Target, an antitoxin Xre/MbcA/ParS-like toxin-binding domain-containing protein from *Thalassotalea*: MKNDDLATILARHPKIHSSLLEVFKKEDVALRWLKSPRIQLGNKAPIDVLADDESAVEDLLYRIKTGDFS

Starting design, an antibody Fv with a heavy chain (HC) and a light chain (LC), each numbered sequentially: VH: QVHLEESGGGLVKPGGSLRLSCVASGFTFSDYYMSWIRQAPGKGLEWLSYINSDGSTISNADSMKGRFTISRDNARSSLYLQVHSLRVEDTAVYYCARVVDLLPDFYIILVHWGQGTLVTVSS VL: QSALTQPPSASGTPGQRVTISCSGSSSNIDDYGAHWYQQLPGTAPKLLIYSDNRRPSGVPDRFSGSRSGTSASLAISGLRSEDEADYYCAASDSSGRTLVFGTGTKVTVL

The predicted pose of the binder on its target:
């Protein structure tokens, strides 16, 4: 579990998987983003939010894609 | 609206010291990494340092050589740069900037900048 | 850390396309991509491009970026007099702990 790759972690979240590959150049960078607490998620990591609120993670990736840095 | 305002610049003699300040408004200051950048007159941009949201992690450019110290006071929404043993080549406009939080922290992307404060080091 | 290398100047007439190169190394630009900043005369820099080719909200699409290996490029299409500015590329080092700017390119609109 702890060293699982991106495909394993996101097996049930194909939209998130696609978005991460679009946004980040390297898998290790995408994994670090998933595992790091985010202010917008109440200081929870995206990986810890996926089961309960997938759309919140999708919204963050959309902001990155569109350059919304407010 | 995000606003950053630097102050504390001025004329100082070689060997002197200054404390530069950057007061933030329009966002929760304690949530964000902050950075200092400088630009000598007629020259390019030089990154100096960043500090994470609670001040526990600091990264410095090699050029600072321990003469410059970044710090923050989250209760006052303020970022500081203490500059010591100033030299003529430290003459520059000093900018503070907010580091982007949506991307991994090693993407040091600076979206919001202050207007800068001028430090002139001259005899 | 070594600055990223840019040409000192570039120029064009209104409506033309201008490109600016940025050369780095495998120890910086290759790992986390390139970013670009515009600095209009007498003002603070403004983020123009991030992560090689993405635009922050509010930046017109006539500004575009690309990267191949250790080289990045900024293109300005439909050049306007308001584009006369200094342009800097930027990248993190491979550790992700330091930032390096390019040497800067002054764009002149003729």
């Amino acid at each position: 579990m702890k060293n699982d790759d991106l495909a394993t972690i996101l097996a049930r979240h194909p939209k998130i998987h696609s978005s991460l590959l679009e946004v980040f150049k390297k898998e290790d960078v995408a994994l670090r983003w998933l595992k790091s607490p985010r202010i917008q998620l109440g200081n929870k990591a995206p990986i810890d939010v996926l089961a309960d609120d997938e759309s919140a993670v999708e919204d963050l990736l959309y902001r990155i894609k569109t350059g919304d840095f407010s | 609206q995000v606003h950053l305002e630097e102050s504390g610049g001025g004329l100082v003699k070689p060997g002197g010291s200054l404390r530069l300040s950057c007061v933030a408004s329009g966002f929760t200051f304690s949530d964000y990494y902050m950075s200092w950048i400088r630009q000598a007159p007629g020259k390019g941009l030089e990154w100096l340092s960043y500090i994470n949201s609670d001040g526990s992690t600091i990264s410095n450019a090699d050029s600072m050589k321990g003469r410059f110290t970044i710090s923050r006071d989250n209760a006052r929404s303020s970022l500081y740069l203490q500059v010591h043993s100033l030299r003529v080549e430290d003459t520059a406009v000093y900018y503070c900037a907010r580091v982007v939080d949506l991307l991994p922290d090693f993407y040091i992307i600076l979206v919001h900048w202050g207007q800068g404060t001028l430090v002139t080091v001259s005899s | 850390q070594s600055a990223l290398t840019q040409p000192p100047s570039a120029s064009g007439t209104p409506g033309q396309r201008v490109t600016i190169s940025c050369s780095g190394s495998s120890s910086n630009i290759d790992d986390y991509g390139a970013h670009w900043y515009q600095q209009l005369p007498g003002t603070a820099p403004k983020l123009l491009i991030y992560s090689d080719n993405r635009r922050p909200s509010g930046v017109p699409d006539r500004f575009s970026g690309s990267r191949s290996g250790t080289s990045a490029s900024l293109a300005i299409s439909g050049l306007r007099s308001e584009d006369e500015a200094d342009y800097y590329c930027a990248a993190s080092d491979s550790s992700g702990r330091t930032l390096v700017f390019g040497t800067g390119t002054k764009v002149t609109v003729l």

Every structure and every binding outcome described here is computed; none has been measured.

## Trial 1: HC Tyr107, LC Tyr50 and LC Asp52

The starting design serves as the first parent sequence, meaning the best design so far. Three substitutions are made together: HC Tyr107 to Val, LC Tyr50 to Leu and LC Asp52 to Leu. HC Tyr107 rests against target Val29. LC Tyr50 hydrogen-bonds through its side chain to the backbone of target Ile64 and Gly67 and also covers Gly67 and Phe69. LC Asp52 forms a salt bridge with target Lys25.

Against the parent sequence, the triple variant is predicted to lose heavily on affinity. HC Val107 makes no lasting contact, LC Leu50 keeps only Phe69, and LC Leu52 lies against Lys25 without pairing with its charge. HC Arg98 also loses its hydrogen bond to the Phe69 backbone. The likely reason is the loss of polar and charged partners, though the trial cannot divide the blame. The parent stays as it was.

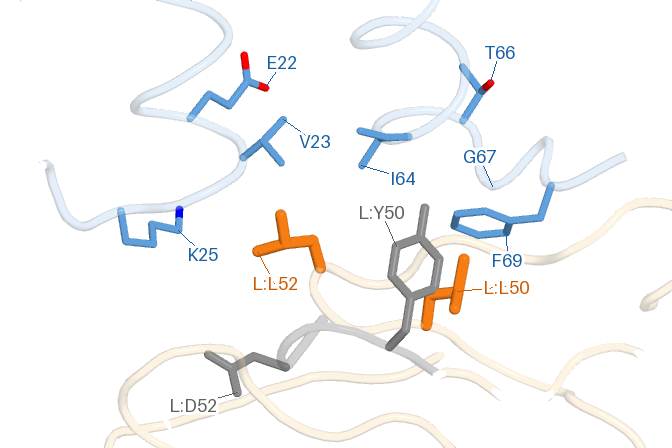
LC Tyr50 to Leu and LC Asp52 to Leu near target Lys25, Ile64, Gly67 and Phe69, with the old side chains in gray, the new ones in orange and the target's residues in blue. In every panel, a dashed line is a polar contact in that particular model; the description keeps to bonds found in a majority of the models.

## Trial 2: HC Val100 and LC Tyr32

HC Val100 to Pro is paired with LC Tyr32 to Arg. HC Val100 sits on target Phe69, and LC Tyr32 on target Val29.

The binder with both substitutions is predicted to hold the target about as tightly as the parent sequence. HC Pro100 still covers Phe69, while LC Arg32 ends up near target Arg32, a pairing of like charges. Elsewhere, HC Asp105 gains a salt bridge with target Arg38, but HC Pro104 loses Phe24 and Trp33. Gains and losses may simply offset each other. Neither substitution is carried forward.

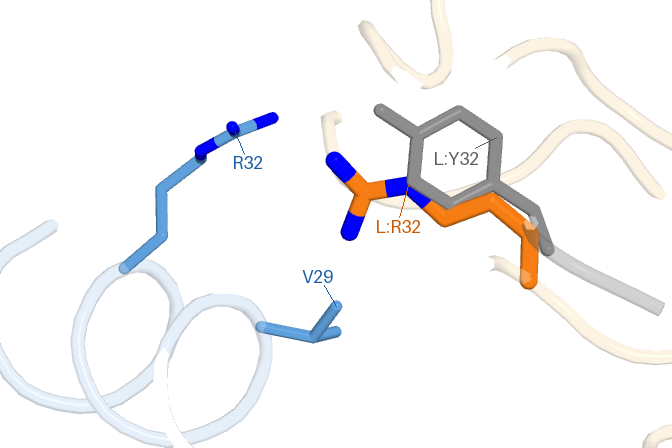
LC Tyr32 to Arg, shown with target Val29 and Arg32.

## Trial 3: HC Asp31, HC Ser53 and HC Asp101

The substitutions are HC Asp31 to Met, HC Ser53 to Tyr and HC Asp101 to Glu. HC Asp31 touches target Ile39, and HC Ser53 has no lasting contact. HC Asp101 uses its backbone to hydrogen-bond target Arg38, its side chain to hydrogen-bond Gln40, and also touches Ile39.

These three changes are predicted to make the binder bind the target better. HC Met31 and Tyr53 both cover Ile39, and HC Glu101 keeps the backbone bond to Arg38 while adding a salt bridge to it. A plausible reading is that apolar Ile39 gains apolar company and Arg38 gains an opposite charge, but the three effects are not separated. All three substitutions enter the parent sequence.

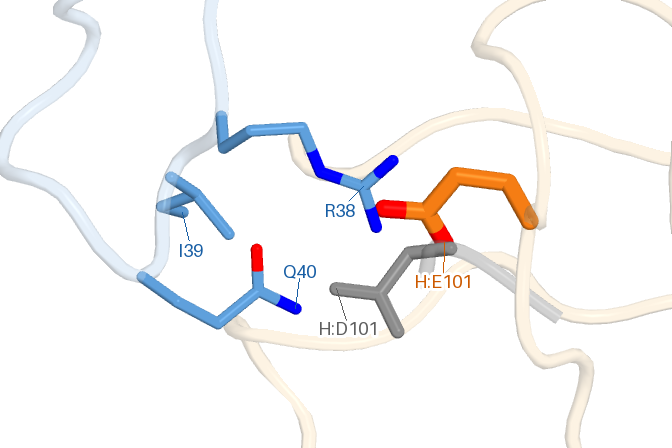
HC Asp101 to Glu, shown with target Arg38, Ile39 and Gln40.

## Trial 4: HC Arg98 and HC Val100

HC Arg98 to Ile joins HC Val100 to Leu. The side chain of HC Arg98 hydrogen-bonds to the backbone of target Phe69, and HC Val100 sits against the Phe69 ring.

In comparison to the parent sequence, the double variant shows a predicted loss of affinity for the target. HC Ile98 finds no lasting contact, while HC Leu100 still covers Phe69; HC Ile109 lets go of that ring. Ile cannot replace the hydrogen bond of Arg98, which may explain the loss. The parent is unchanged.

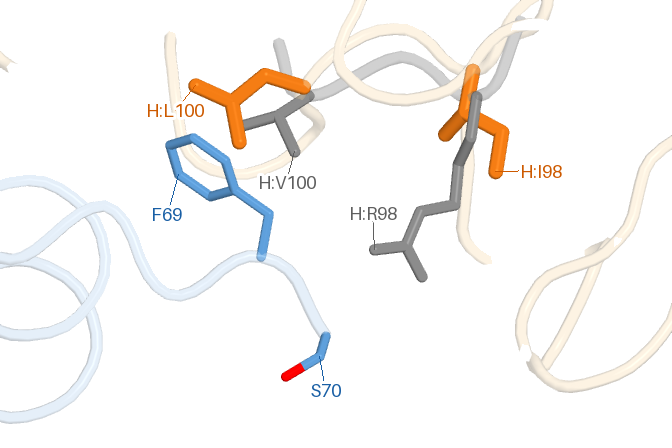
HC Arg98 to Ile and HC Val100 to Leu, shown with target Phe69 and Ser70.

## Trial 5: HC Leu103 and LC Tyr50

HC Leu103 to Met is combined with LC Tyr50 to Phe. In the parent, HC Leu103 lies on target Arg32 and Trp33. The LC Tyr50 side chain hydrogen-bonds to the backbone of Ile64, Lys65 and Gly67 and covers Ile64, Gly67 and Phe69.

Against the parent sequence, this variant is predicted to lose on affinity. HC Met103 reaches more of the target, adding Phe24 and Val29. LC Phe50 keeps the apolar contacts but none of the hydrogen bonds. Losing the Tyr hydroxyl is a likely contributor, though Met103 may share the cost. Neither change is kept.

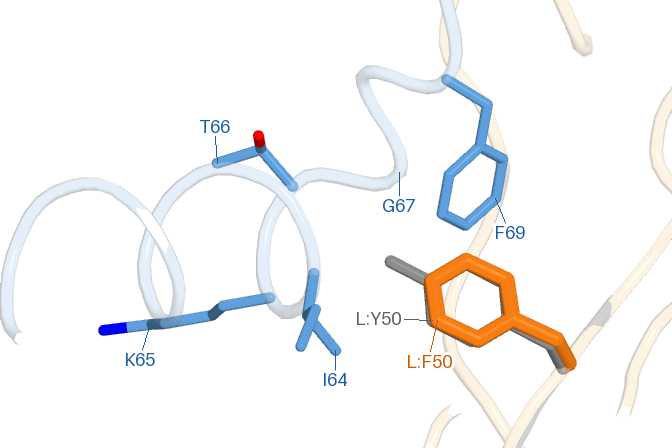
LC Tyr50 to Phe, shown with target Ile64, Lys65, Gly67 and Phe69.

## Trial 6: LC Asp31 and LC Arg54

LC Asp31 to Ser accompanies LC Arg54 to Leu. LC Asp31 forms a salt bridge with target Lys26; LC Arg54 contacts Lys65 and hydrogen-bonds to its backbone.

With these two changes, the binder is predicted to bind the target more tightly. LC Ser31 only grazes Lys26 and Val29, and LC Leu54 settles on Val23. A salt bridge from LC Asp30 to Lys26 also disappears, so the improvement comes despite lost charge pairing. One possible reason is that Leu suits apolar Val23 and removes a positive charge from beside Lys65. Both substitutions join the parent sequence.

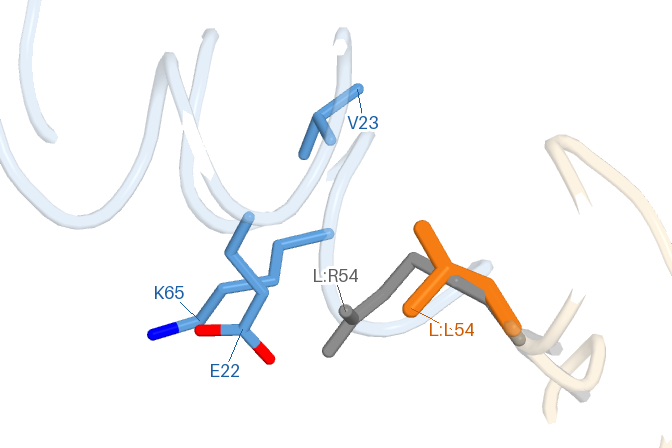
LC Arg54 to Leu, shown with target Glu22, Val23 and Lys65.

## Trial 7: LC Asp30, LC Tyr50 and LC Ser57

Three LC substitutions come together: Asp30 to Phe, Tyr50 to Trp and Ser57 to Met. LC Asp30 hydrogen-bonds to target Lys26 through its backbone, LC Tyr50 bonds to the backbone of Ile64, Lys65 and Gly67 while covering Gly67 and Phe69, and LC Ser57 shares a backbone-to-backbone hydrogen bond with Gly67.

The prediction is that they make the binder bind the target no differently from the parent sequence. LC Phe30 and LC Met57 make only slight contact, with Lys26 and Thr66 respectively. LC Trp50 loses the hydrogen bonds but spreads over Val23, Ile64 and Lys65. Its broad aromatic surface may compensate for them. The parent remains in place.

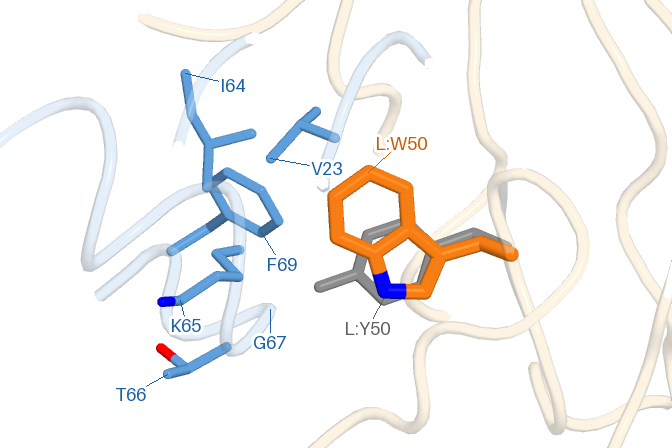
LC Tyr50 to Trp, shown with target Val23, Ile64, Lys65, Gly67 and Phe69.

## Trial 8: HC Leu103 and LC Asp30

HC Leu103 to Glu is made with LC Asp30 to Trp. HC Leu103 covers target Arg32 and Trp33, and the LC Asp30 backbone bonds to Lys26.

In comparison to the parent sequence, the double variant shows a predicted loss of affinity for the target. This comes even though HC Glu103 gains a salt bridge with Arg32 and a hydrogen bond to the Trp33 backbone. LC Trp30 has no lasting contact, and HC Glu101 loses its backbone bond to Arg38. Placing a charge against the Trp33 surface may cost more than the new salt bridge returns. Neither change is carried forward.

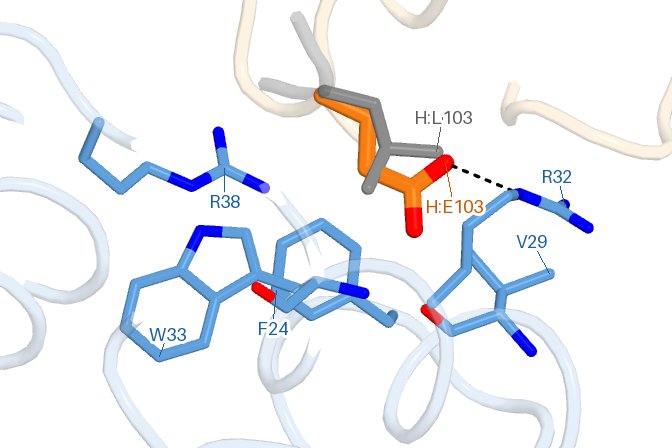
HC Leu103 to Glu, shown with target Val29, Arg32 and Trp33.

## Trial 9: LC Ser51 and LC Pro56

LC Ser51 to Arg is paired with LC Pro56 to Ala. LC Ser51 hydrogen-bonds by side chain to the backbone of target Val23 and by its own backbone to Lys25. LC Pro56 lightly touches Thr66, Gly67 and Phe69.

Against the parent sequence, the pair is predicted to lose affinity by a large margin. LC Arg51 bonds to the Phe24 backbone instead, and LC Ala56 no longer reaches Phe69. LC Tyr32 loses Val29 and Arg32, and LC Asp52 loses Lys25. Arg is much bulkier than Ser, which may disturb these neighbors. The parent stands.

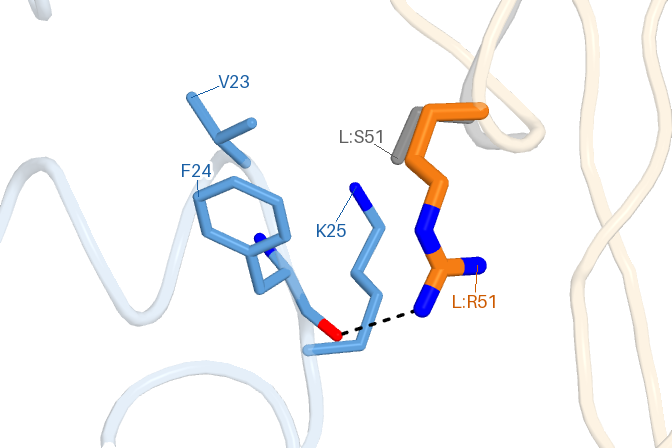
LC Ser51 to Arg, shown with target Val23, Phe24 and Lys25.

## Trial 10: HC Ser30, HC Val100 and HC Leu103

The HC substitutions are Ser30 to Leu, Val100 to Leu and Leu103 to Asp. HC Ser30 brushes target Ile39, HC Val100 covers Phe69, and HC Leu103 covers Arg32 and Trp33.

The triple variant is predicted to bind the target more loosely. HC Leu30 and Leu100 keep their predecessors' contacts. HC Asp103 forms a salt bridge with Arg32 but gives up Trp33, and LC Tyr32 loses Val29 and Arg32. As with Glu at this position, the gained charge pair may not repay the lost apolar cover. None of the three is kept.

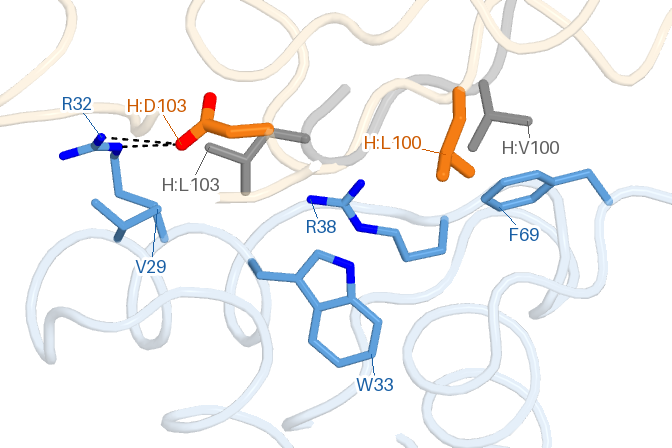
HC Leu103 to Asp and HC Val100 to Leu, shown with target Arg32, Trp33 and Phe69.

## Trial 11: HC Ser30 and HC Tyr53

HC Ser30 to Asp comes with HC Tyr53 to Ser. Both old residues meet target Ile39, Ser30 faintly and Tyr53 more fully.

The prediction is that these changes make the binder bind the target about as well as the parent sequence. HC Asp30 and Ser53 each touch Ile39 only lightly. HC Met31 is still present to cover Ile39, which may soften the loss of Tyr53. The parent keeps Ser30 and Tyr53.

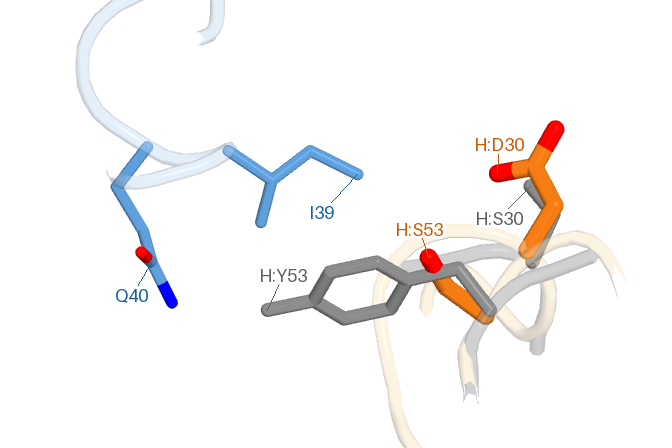
HC Tyr53 to Ser and HC Ser30 to Asp, shown with target Ile39 and Gln40.

## Trial 12: LC Tyr50 and LC Ser51

LC Tyr50 to Asp is joined by LC Ser51 to Asp. LC Tyr50 bonds to the backbone of target Ile64, Lys65 and Gly67 and covers Gly67 and Phe69; LC Ser51 bonds to the Val23 backbone and, through its own backbone, to Lys25.

In comparison to the parent sequence, the binder with both Asp residues shows a large predicted loss of affinity for the target. Neither Asp makes a lasting contact, and LC Leu54 comes away from Val23. Asp lacks the aromatic surface of Tyr, a probable part of the loss. The parent is retained.

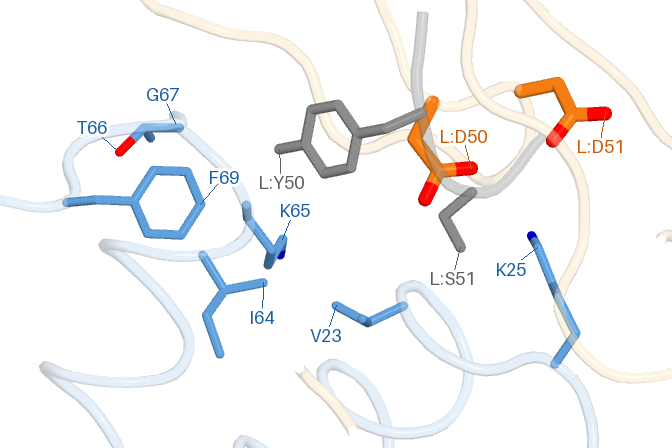
LC Tyr50 to Asp and LC Ser51 to Asp, shown with target Val23, Lys25, Ile64, Lys65, Gly67 and Phe69.

## Trial 13: HC Val100 and LC Thr98

HC Val100 to Leu is made with LC Thr98 to Val. HC Val100 covers target Phe69, while LC Thr98 has no lasting target contact.

Against the parent sequence, this variant is predicted to win on affinity. HC Leu100 still covers Phe69, and LC Val98 remains out of contact. HC Leu102 gains Ile64, HC Tyr107 gains Val29 and LC Asp30 gains a salt bridge with Lys26, while HC Ile109 leaves Phe69. Leu's larger apolar side chain may suit Phe69, but the contacts do not settle how much LC Val98 contributes. Both substitutions enter the parent sequence.

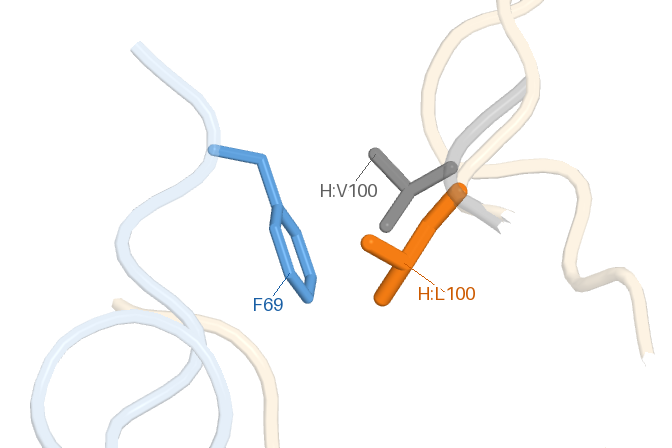
HC Val100 to Leu, shown with target Phe69.

## Trial 14: HC Met31 and HC His112

HC Met31 to Asn is combined with HC His112 to Trp. HC Met31 covers target Ile39, and HC His112 touches Phe69.

The double variant is predicted to bind the target more loosely. HC Asn31 barely reaches Ile39, HC Trp112 has no lasting contact, and HC Glu101 loses its salt bridge with Arg38. Polar Asn is probably a poorer match than Met for apolar Ile39. The parent is unchanged.

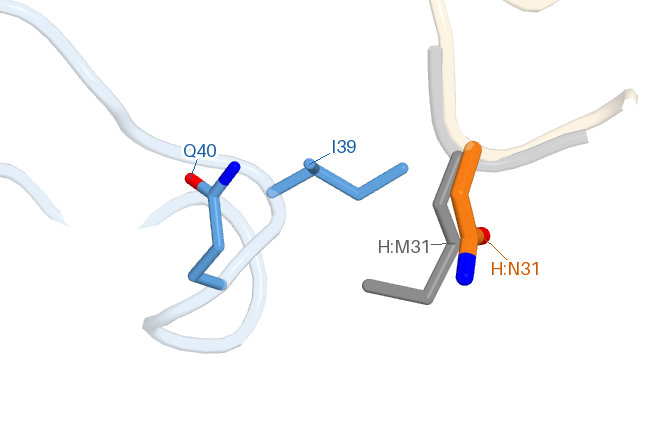
HC Met31 to Asn, shown with target Ile39 and Gln40.

## Trial 15: HC Leu100 and LC Ser31

HC Leu100 to Val and LC Ser31 to Asp return two positions to their starting residues. HC Leu100 covers target Phe69, and LC Ser31 lightly touches Lys26 and Val29.

These reversions are predicted to make the binder bind the target worse. HC Val100 still covers Phe69, and LC Asp31 regains a salt bridge with Lys26. However, HC Glu101 loses its salt bridge with Arg38, and HC Tyr107 and His112 lose their contacts. With LC Asp30 already paired to Lys26, a second acid may add little. Neither reversion is kept.

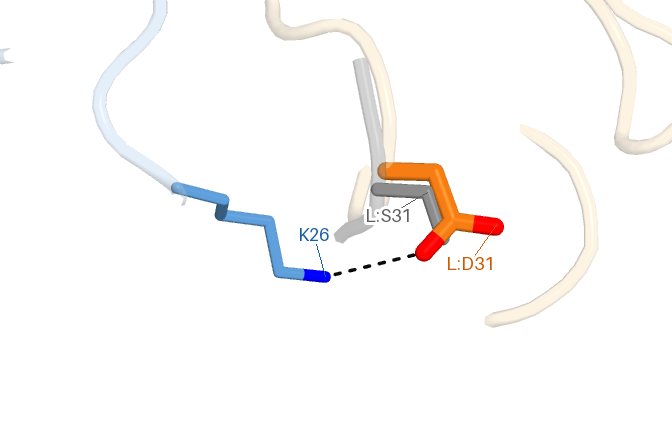
LC Ser31 to Asp, shown with target Lys26.

## The best design

The overall best is the parent sequence that emerged from Trial 13. It carries HC Met31, Tyr53, Leu100 and Glu101, and LC Ser31, Leu54 and Val98, and is predicted to bind far better than the starting design.

Best design: VH: QVHLEESGGGLVKPGGSLRLSCVASGFTFSMYYMSWIRQAPGKGLEWLSYINYDGSTISNADSMKGRFTISRDNARSSLYLQVHSLRVEDTAVYYCARVLELLPDFYIILVHWGQGTLVTVSS VL: QSALTQPPSASGTPGQRVTISCSGSSSNIDSYGAHWYQQLPGTAPKLLIYSDNLRPSGVPDRFSGSRSGTSASLAISGLRSEDEADYYCAASDSSGRVLVFGTGTKVTVL

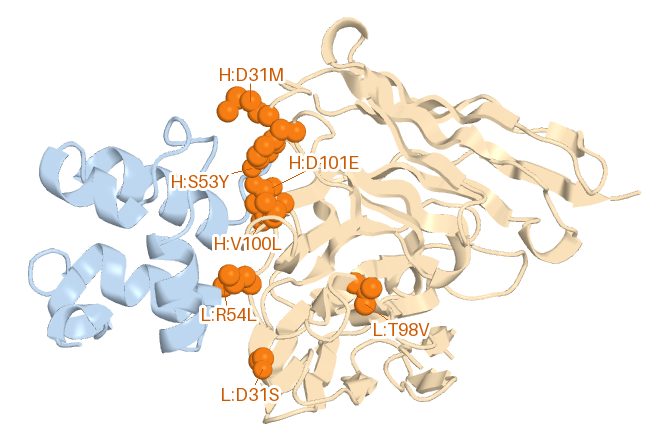
The whole final complex, with the target in pale blue, the binder in pale orange and the side chains that differ from the start as orange spheres.

## What this target wants from a binder

The predictions favor apolar cover on the heavy-chain side. HC Leu103 belongs over target Arg32 and Trp33: Met, Glu and Asp all accompany losses there, even when the acids pair with Arg32. HC position 100 needs an apolar residue on Phe69. Leu looks preferable to Val, though its benefit depends on its companions. HC Met31 suits Ile39 better than Asn appears to, while HC Tyr53 helps cover the same residue but may be dispensable. HC Glu101 offers Arg38 an opposite charge, and HC Arg98 is best left to bond the Phe69 backbone.

On the light chain, position 50 favors a large aromatic side chain. Tyr combines ring contacts with hydrogen bonds, Trp appears tolerated, and variants with Phe, Leu or Asp fare worse. LC Ser51 should stay small, since both Arg and Asp accompany large losses and the backbone bond to Lys25. LC Leu54 matches Val23, and LC Asp52 is worth keeping beside Lys25.

What to avoid is trading apolar cover for charge alone: a new salt bridge did not rescue HC position 103 or LC position 31. Most substitutions were tested in company, so these preferences remain predictions about combinations as much as about single residues.